# Design review: a nanobody against a Vibrionaceae GIY-YIG protein

The target is a GIY-YIG domain-containing protein from Vibrionaceae: MNKSELLSQFKAALLDRKNRVNFDDRLNHAPNEAGIYGVFSEDRLVYVGESGCVRKRMRDIGSTYNHTLRRTIGTEMFESLPDYQPASSKKKFPEKMENLLNEHFSNLEVSFVSIDFGRTETEEYLVENLEPRYNKKKRENSHNKLFKRDSQRVAFSLCVGFSV

The starting binder is a nanobody (VHH): EVQLLESGGGEVQPGGSLRLSCAASGFSIAPYPMSWYRQAPGKQREWVSVINLIDTANYAESVKGRFTISRDNAKNTLYLQMSSLRAEDTAVYYCAKLKYSNFEPIVDYWGQGTLVTVKP

Backbone model:
């Protein structure tokens, strides 16, 4: 099987309804190793990510402090409200908004594909091909691939160390 | 602690059938390709079948049309339905968890194996 065919298989696997689990079950199904994940809202892929430890990333995604996707969705939901306060890695949204955000995330689904090396390239392919709502565009820079390879090696080490 | 526990092996007459099961624990099988291998006495371990991430199955030529791989992600279990068994199918059958690295599937974990004996 060539690389192009395998990338298509990864895409199909990530999108396959049979591979989706409810967000609240994510830690029971997330690989404790490197891979990619998809986030679905109302049956649509809205975000693709990669991690050296998918289970840790799924823990982080439930916290406004620890995951940009959660902050991005919260901003989109709340920024037009009169009591809105922006969030960051150091500050959550107001408690009532955090509760609404938890409820929103409970309606999401996730899917996983375990990939050791090549996960950054797979993520780039999926973002380019599917243009999920919450992924930023990455079209400027081909030498980013070298940097991301180094990140994959570091992320693998962190997952092993975190498991200890 | 990843564990793969095969069951369903035993003795069978030529032309008979067996169903092997592989119960996985310590991980969810859904994000991985899963496979069966076998090792006959005095021979190298050989690939039998694989089921990929989208439930597409592939088979070694020696078993096509007689064996069917499947899985049930809700039960976290891989299966091998074996039919029209022959003496040359006698082997220890192993469940395998695969992973993709550098766009290649490689074996990550092996099960303990279950013996299938087809009596002549």
């Amino acid at each position: 099987m060539n690389k192009s065919e395998l990338l298509s298989q990864f895409k199909a696997a990530l999108l396959d309804r049979k591979n989706r689990v409810n967000f609240d079950d994510r830690l029971n199904h997330a690989p404790n190793e490197a891979g990619i994940y998809g986030v679905f809202s109302e049956d649509r892929l809205v975000y693709v990510g990669e991690s050296g430890c998918v289970r840790k990333r799924m823990r982080d995604i439930g916290s406004t402090y620890n995951h940009t996707l959660r902050r991005t969705i919260g901003t989109e939901m709340f920024e037009s409200l009169p009591d809105y306060q922006p969030a960051s890695s150091k500050k959550k949204f107001p408690e009532k908004m955090e509760n609404l955000l938890n409820e929103h995330f409970s309606n999401l689904e996730v899917s996983f594909v375990s990939i050791d090396f090549g996960r950054t390239e797979t993520e780039e392919y999926l973002v380019e091909n599917l243009e999920p709502r919450y992924n930023k565009k990455k079209r400027e820079n081909s030498h980013n691939k070298l940097f991301k390879r180094d990140s994959q090696r570091v992320a693998f080490s962190l997952c092993v160390g975190f498991s200890v | 602690e990843v564990q793969l526990l095969e069951s369903g092996g035993g003795e069978v007459q030529p032309g008979g059938s067996l169903r092997l099961s592989c119960a996985a624990s310590g991980f969810s099988i859904a994000p991985y390709p899963m496979s069966w291998y076998r090792q006959a006495p005095g021979k190298q371990r050989e690939w039998v079948s694989v089921i990929n991430l989208i439930d597409t199955a592939n088979y070694a030529e020696s078993v096509k049309g007689r064996f069917t791989i499947s899985r049930d992600n809700a039960k976290n279990t891989l299966y091998l339905q074996m039919s029209s068994l022959r003496a040359e199918d006698t082997a220890v059958y192993y469940c395998a968890k695969l992973k993709y690295s550098n766009f290649e599937p490689i074996v990550d974990y092996w099960g303990q194996g279950t013996l299938v004996t087809v009596k002549p």

Residues are numbered sequentially along each chain, not by an antibody scheme. All structures and binding outcomes here are computed, and none has been measured.

## The site

A helical face of the target presents Leu6, Leu7, Phe10 and Ala13, with Gln9 and Lys18 nearby. Beside it, the Phe112 to Ser114 strand leads into a loop carrying Asp116 and Phe117. Target His29, Pro31 and Glu33 form another patch.

The starting binder's CDR1 lies against that patch and the strand, while CDR2 meets the helical face. CDR3 reaches the same face with Tyr100 and Phe103 and makes backbone hydrogen bonds to target Asp116 and Phe117.

## CDR1 and the helical face

Step 1, Pro31Val in the binder's CDR1, leaves predicted binding about the same. The proline rests against target Pro31, Phe112 and Val113 and makes a backbone hydrogen bond to Ser114, whereas valine only grazes Phe112 and Ser114. Those proline contacts therefore seem dispensable. The starting design remains the running best.

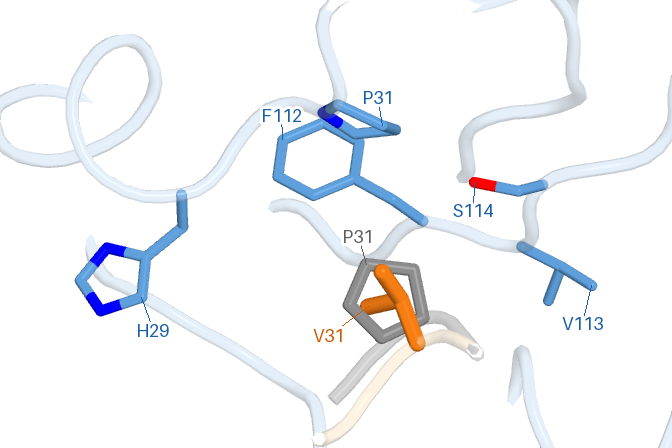
Binder Pro31Val near target Pro31, Phe112, Val113 and Ser114, with the old side chain gray, the new one orange and target residues blue. Here and below, any dashes link polar atoms that lie close in one sampled model; a bond that most other predictions lack is treated as absent in the text.

Step 2, Pro31Asn/Ile54Val/Phe103Val, is predicted to weaken binding greatly and is dropped. The binder can no longer be placed reliably, so its new contacts are unknown. Shrinking Ile54 and Phe103 may remove nonpolar packing against the helical face, but no single mutation can be blamed.

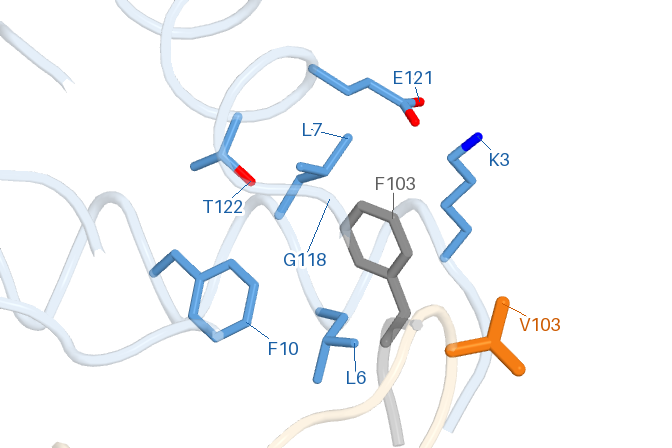
Phe103Val with target Lys3, Leu6, Leu7, Phe10 and Gly118.

In step 3, Ile54Leu makes no appreciable difference to predicted binding and is not kept. Leucine at this CDR2 position preserves the contacts with target Ala12 and Ala13 and also reaches Gln9. Either aliphatic shape appears to suit the surface.

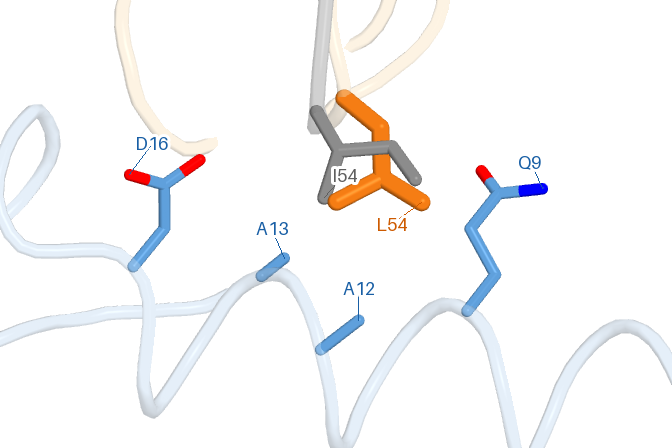
Ile54Leu beside target Gln9, Ala12, Ala13 and Asp16.

With Tyr32His in step 4, the modelled interface improves, giving a new running best. The CDR1 tyrosine lies against target Pro31, Glu33 and Ser114 and hydrogen-bonds to Glu33, while histidine only brushes Glu33 and Ser114. Other CDR1 packing also recedes, and binder Asn52 gains a hydrogen bond to target Gln9. The contacts do not readily explain the gain, though a smaller ring may let the binder settle more comfortably.

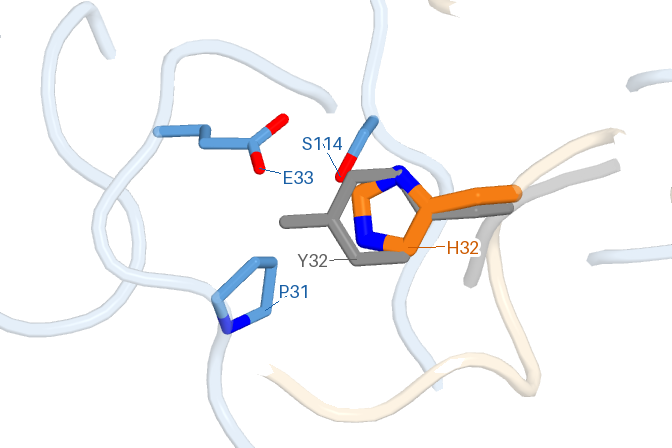
Tyr32His alongside target Pro31, Glu33 and Ser114.

## CDR2, CDR3 and their margins

Step 5 tries Val107Ile, and predicted binding holds level. Neither side chain makes lasting contact with the target from this CDR3 position, which probably explains the indifference. Valine stays.

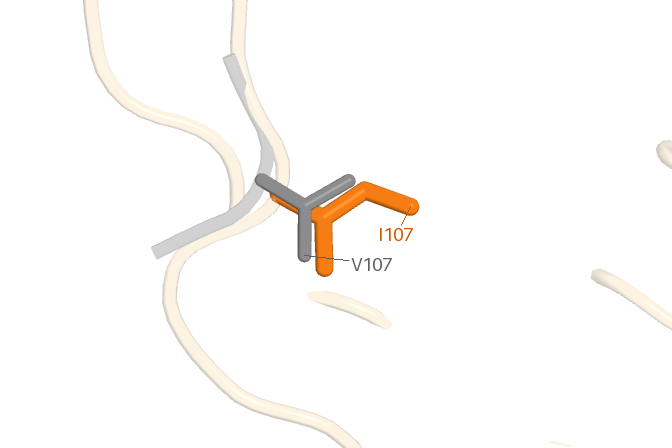
Val107Ile, with no target residue close enough to be drawn.

Asn52Asp/Asn58Thr/Val107Ile, step 6, has little effect on predicted binding and is not adopted. Aspartate keeps the hydrogen bond that Asn52 makes to target Gln9 and also nestles against it, and binder Tyr100 gains a hydrogen bond to the same glutamine. Positions 58 and 107 remain without steady contacts. The extra engagement of Gln9 brings no evident benefit.

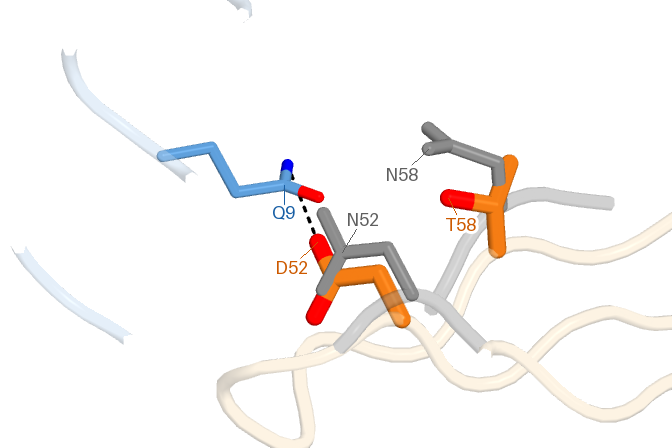
Asn52Asp/Asn58Thr shown with target Gln9.

After Ile54Tyr in step 7, predicted binding is far weaker, so isoleucine is retained. It sits against target Ala12 and Ala13, while the tyrosine variant yields no dependable binding arrangement. Since leucine is tolerated, the bulky, polar-tipped ring may simply not fit against this helix.

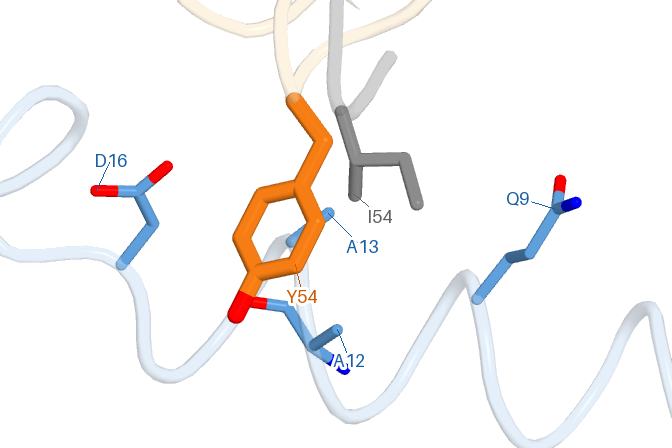
Ile54Tyr near target Gln9, Ala12, Ala13 and Asp16.

Step 8, Asn102Phe in CDR3, is predicted to weaken binding and is set aside. Both residues lie against target Phe117 and hydrogen-bond to it through the backbone, and the variant even adds contacts with target Gln9 elsewhere. These contacts do not account for the loss.

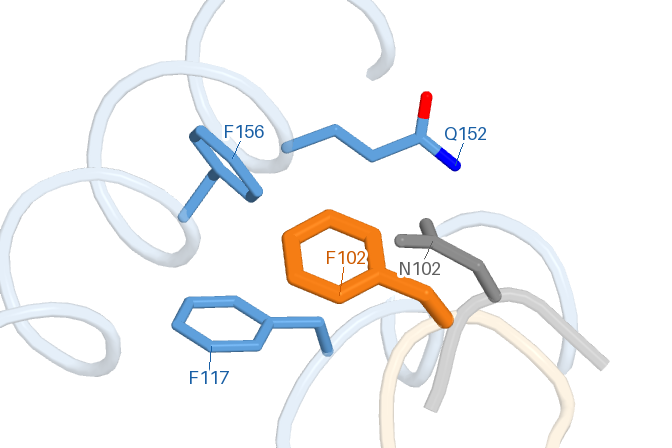
Asn102Phe with target Phe117, Gln152 and Phe156.

Asn58Thr alone, in step 9, leaves the modelled interface about as good as before. Neither residue at this CDR2 position engages the target steadily, and the running best is unchanged.

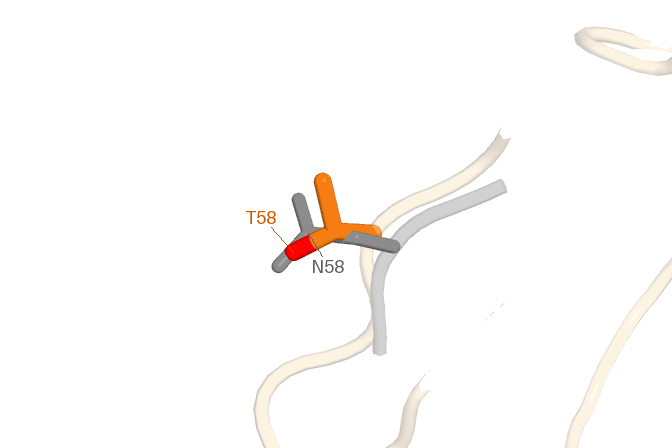
Asn58Thr, with no target residue near enough to appear.

Step 10, Asn58Thr/Val107Ile/Asp108Ser, is predicted to strengthen binding, and all three mutations are carried forward. In CDR3, Asp108 holds a negative charge close to target Glu33, and serine replaces that pairing with a hydrogen bond. Binder Gly26 and Ser28 gain backbone hydrogen bonds to target Arg55 and His29 respectively, while CDR2 gives up some helix contacts.

Asp108Ser is never tested alone, but the other two mutations are each neutral and still make no steady contact. Relief of charge repulsion is therefore the likeliest cause.

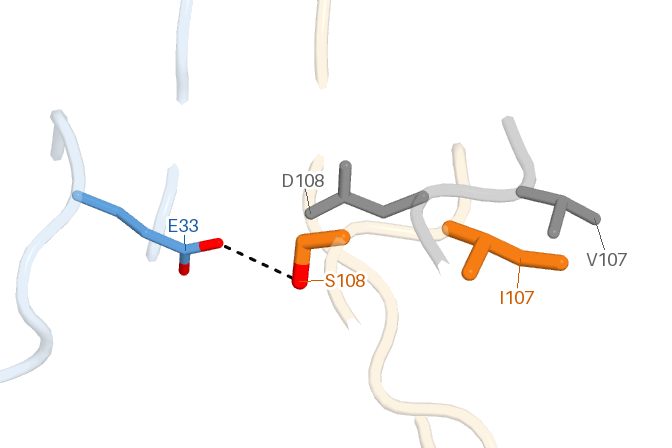
Val107Ile/Asp108Ser shown with target Glu33.

## Around target Phe10

With Leu53Asp in step 11, the modelled interface deteriorates sharply, and leucine stays. This CDR2 leucine covers target Gln9, Phe10 and Ala13. Aspartate keeps Ala13 and forms hydrogen bonds with Gln9 and Asn19, but loses Phe10. The new bonds probably cannot repay the lost hydrophobic packing and the cost of drawing a carboxylate out of water.

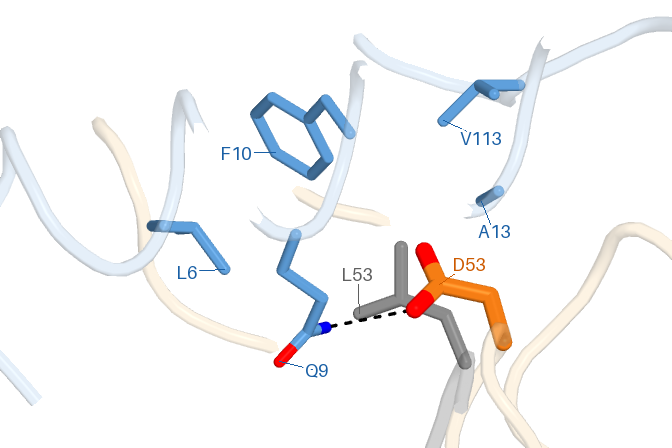
Leu53Asp among target Leu6, Gln9, Phe10, Ala13 and Val113.

Step 12 introduces Phe103Met, and predicted binding is essentially unchanged. The CDR3 phenylalanine spans target Lys3, Leu6, Leu7, Phe10, Gly118 and Glu121, whereas methionine reaches only Lys3 and Leu6. A long nonpolar side chain may be enough here, despite its smaller footprint. The running best keeps phenylalanine.

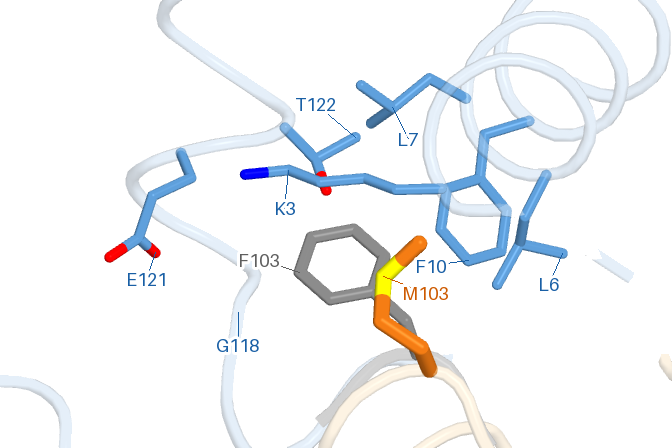
Phe103Met with target Lys3, Leu6, Leu7, Phe10 and Glu121.

## From target His29 to the strand and its loop

For Ser28Thr in step 13, predicted binding is stronger, and the mutation joins the running best. Threonine retains serine's packing and side-chain hydrogen bond with target His29, although the bond between their backbones disappears, as does binder His32's contact with target Ser114. No added contact explains the result, but the branched side chain may help steady CDR1.

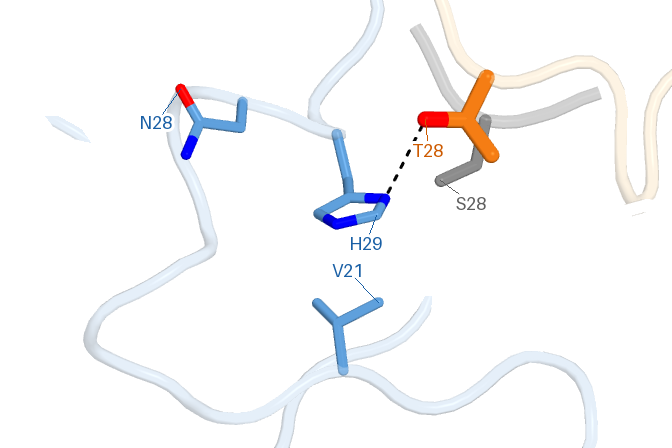
Binder Ser28Thr beside target Val21, Asn28 and His29.

Lys99Leu/Ser101Tyr/Asn102Tyr, all in CDR3, makes predicted binding much weaker in step 14 and is discarded. Leucine touches target Glu33 and Ser114 but forfeits lysine's salt bridge to Asp116. Tyr101 lies against target Asp116 and Phe117, which serine only skims. Tyr102 keeps the backbone bond to Phe117, leans on that residue and hydrogen-bonds to target Arg149.

The lost salt bridge is a plausible cause, as is a ring at position 102, given step 8. Their contributions cannot be separated.

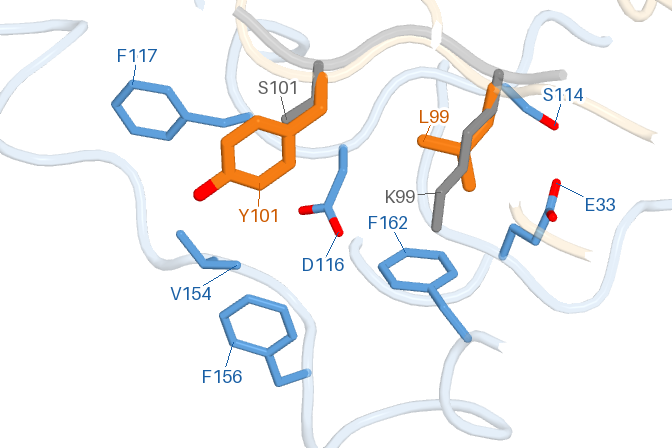
Lys99Leu/Ser101Tyr near target Glu33, Ser114, Asp116 and Phe117.

Step 15, His32Phe, is predicted to weaken binding, so histidine remains. Phenylalanine keeps the contact with target Pro31 and adds one with Ser114. Because histidine also outperforms tyrosine, this position seems to prefer a smaller polar ring to broader packing.

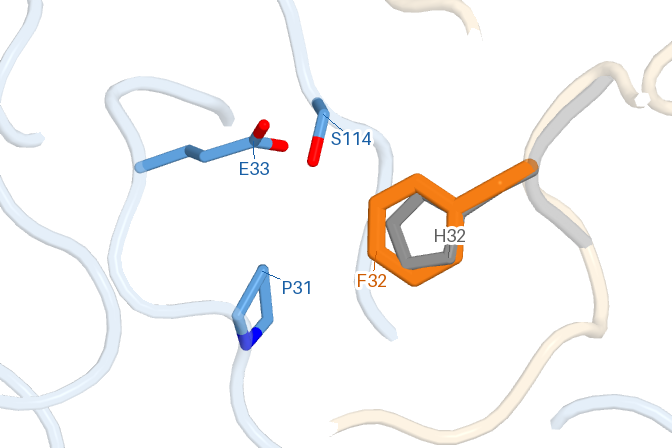
His32Phe alongside target Pro31, Glu33 and Ser114.

## The whole interface

The best design carries Ser28Thr/Tyr32His/Asn58Thr/Val107Ile/Asp108Ser, and its predicted binding is far stronger than that of the start, with a confidently modelled interface.

Its sequence is: EVQLLESGGGEVQPGGSLRLSCAASGFTIAPHPMSWYRQAPGKQREWVSVINLIDTATYAESVKGRFTISRDNAKNTLYLQMSSLRAEDTAVYYCAKLKYSNFEPIISYWGQGTLVTVKP

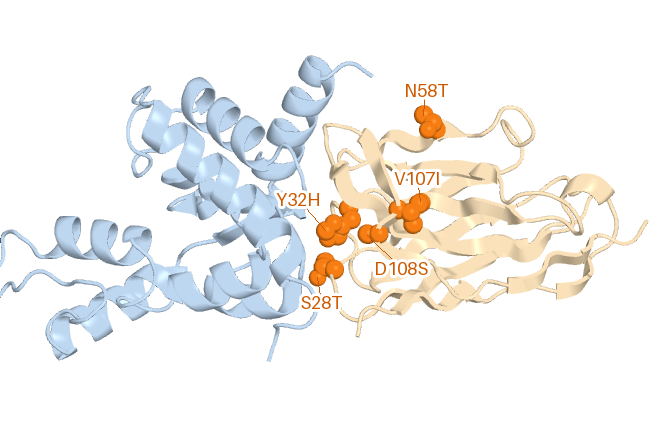
The final complex, with the target pale blue, the binder pale orange and side chains that differ from the start as orange spheres.

The predictions favor nonpolar cover for the target's helical face, supplied by binder Leu53, Tyr100 and Phe103 around target Phe10. Methionine is tolerated at binder position 103, and position 54 accepts isoleucine or leucine. Aspartate at 53 and tyrosine at 54 are best avoided.

Near the target's acidic residues, the favored design pairs binder Lys97 with Glu33 and Lys99 with Asp116, and has neutral serine instead of aspartate at 108. Binder Asp55 pairs with target Lys18, although none of these salt bridges is tested in isolation. The backbone of binder residues 100 and 102 bonds to the target's strand and loop, and asparagine at 102 fares better than either design with an aromatic ring there.

In CDR1, the predictions favor threonine at 28, against target His29, and histidine over larger rings at 32. Conservative changes at binder positions 58 and 107 matter little on their own. Across this site, compatible size and charge appear to be better guides to predicted binding than added contacts.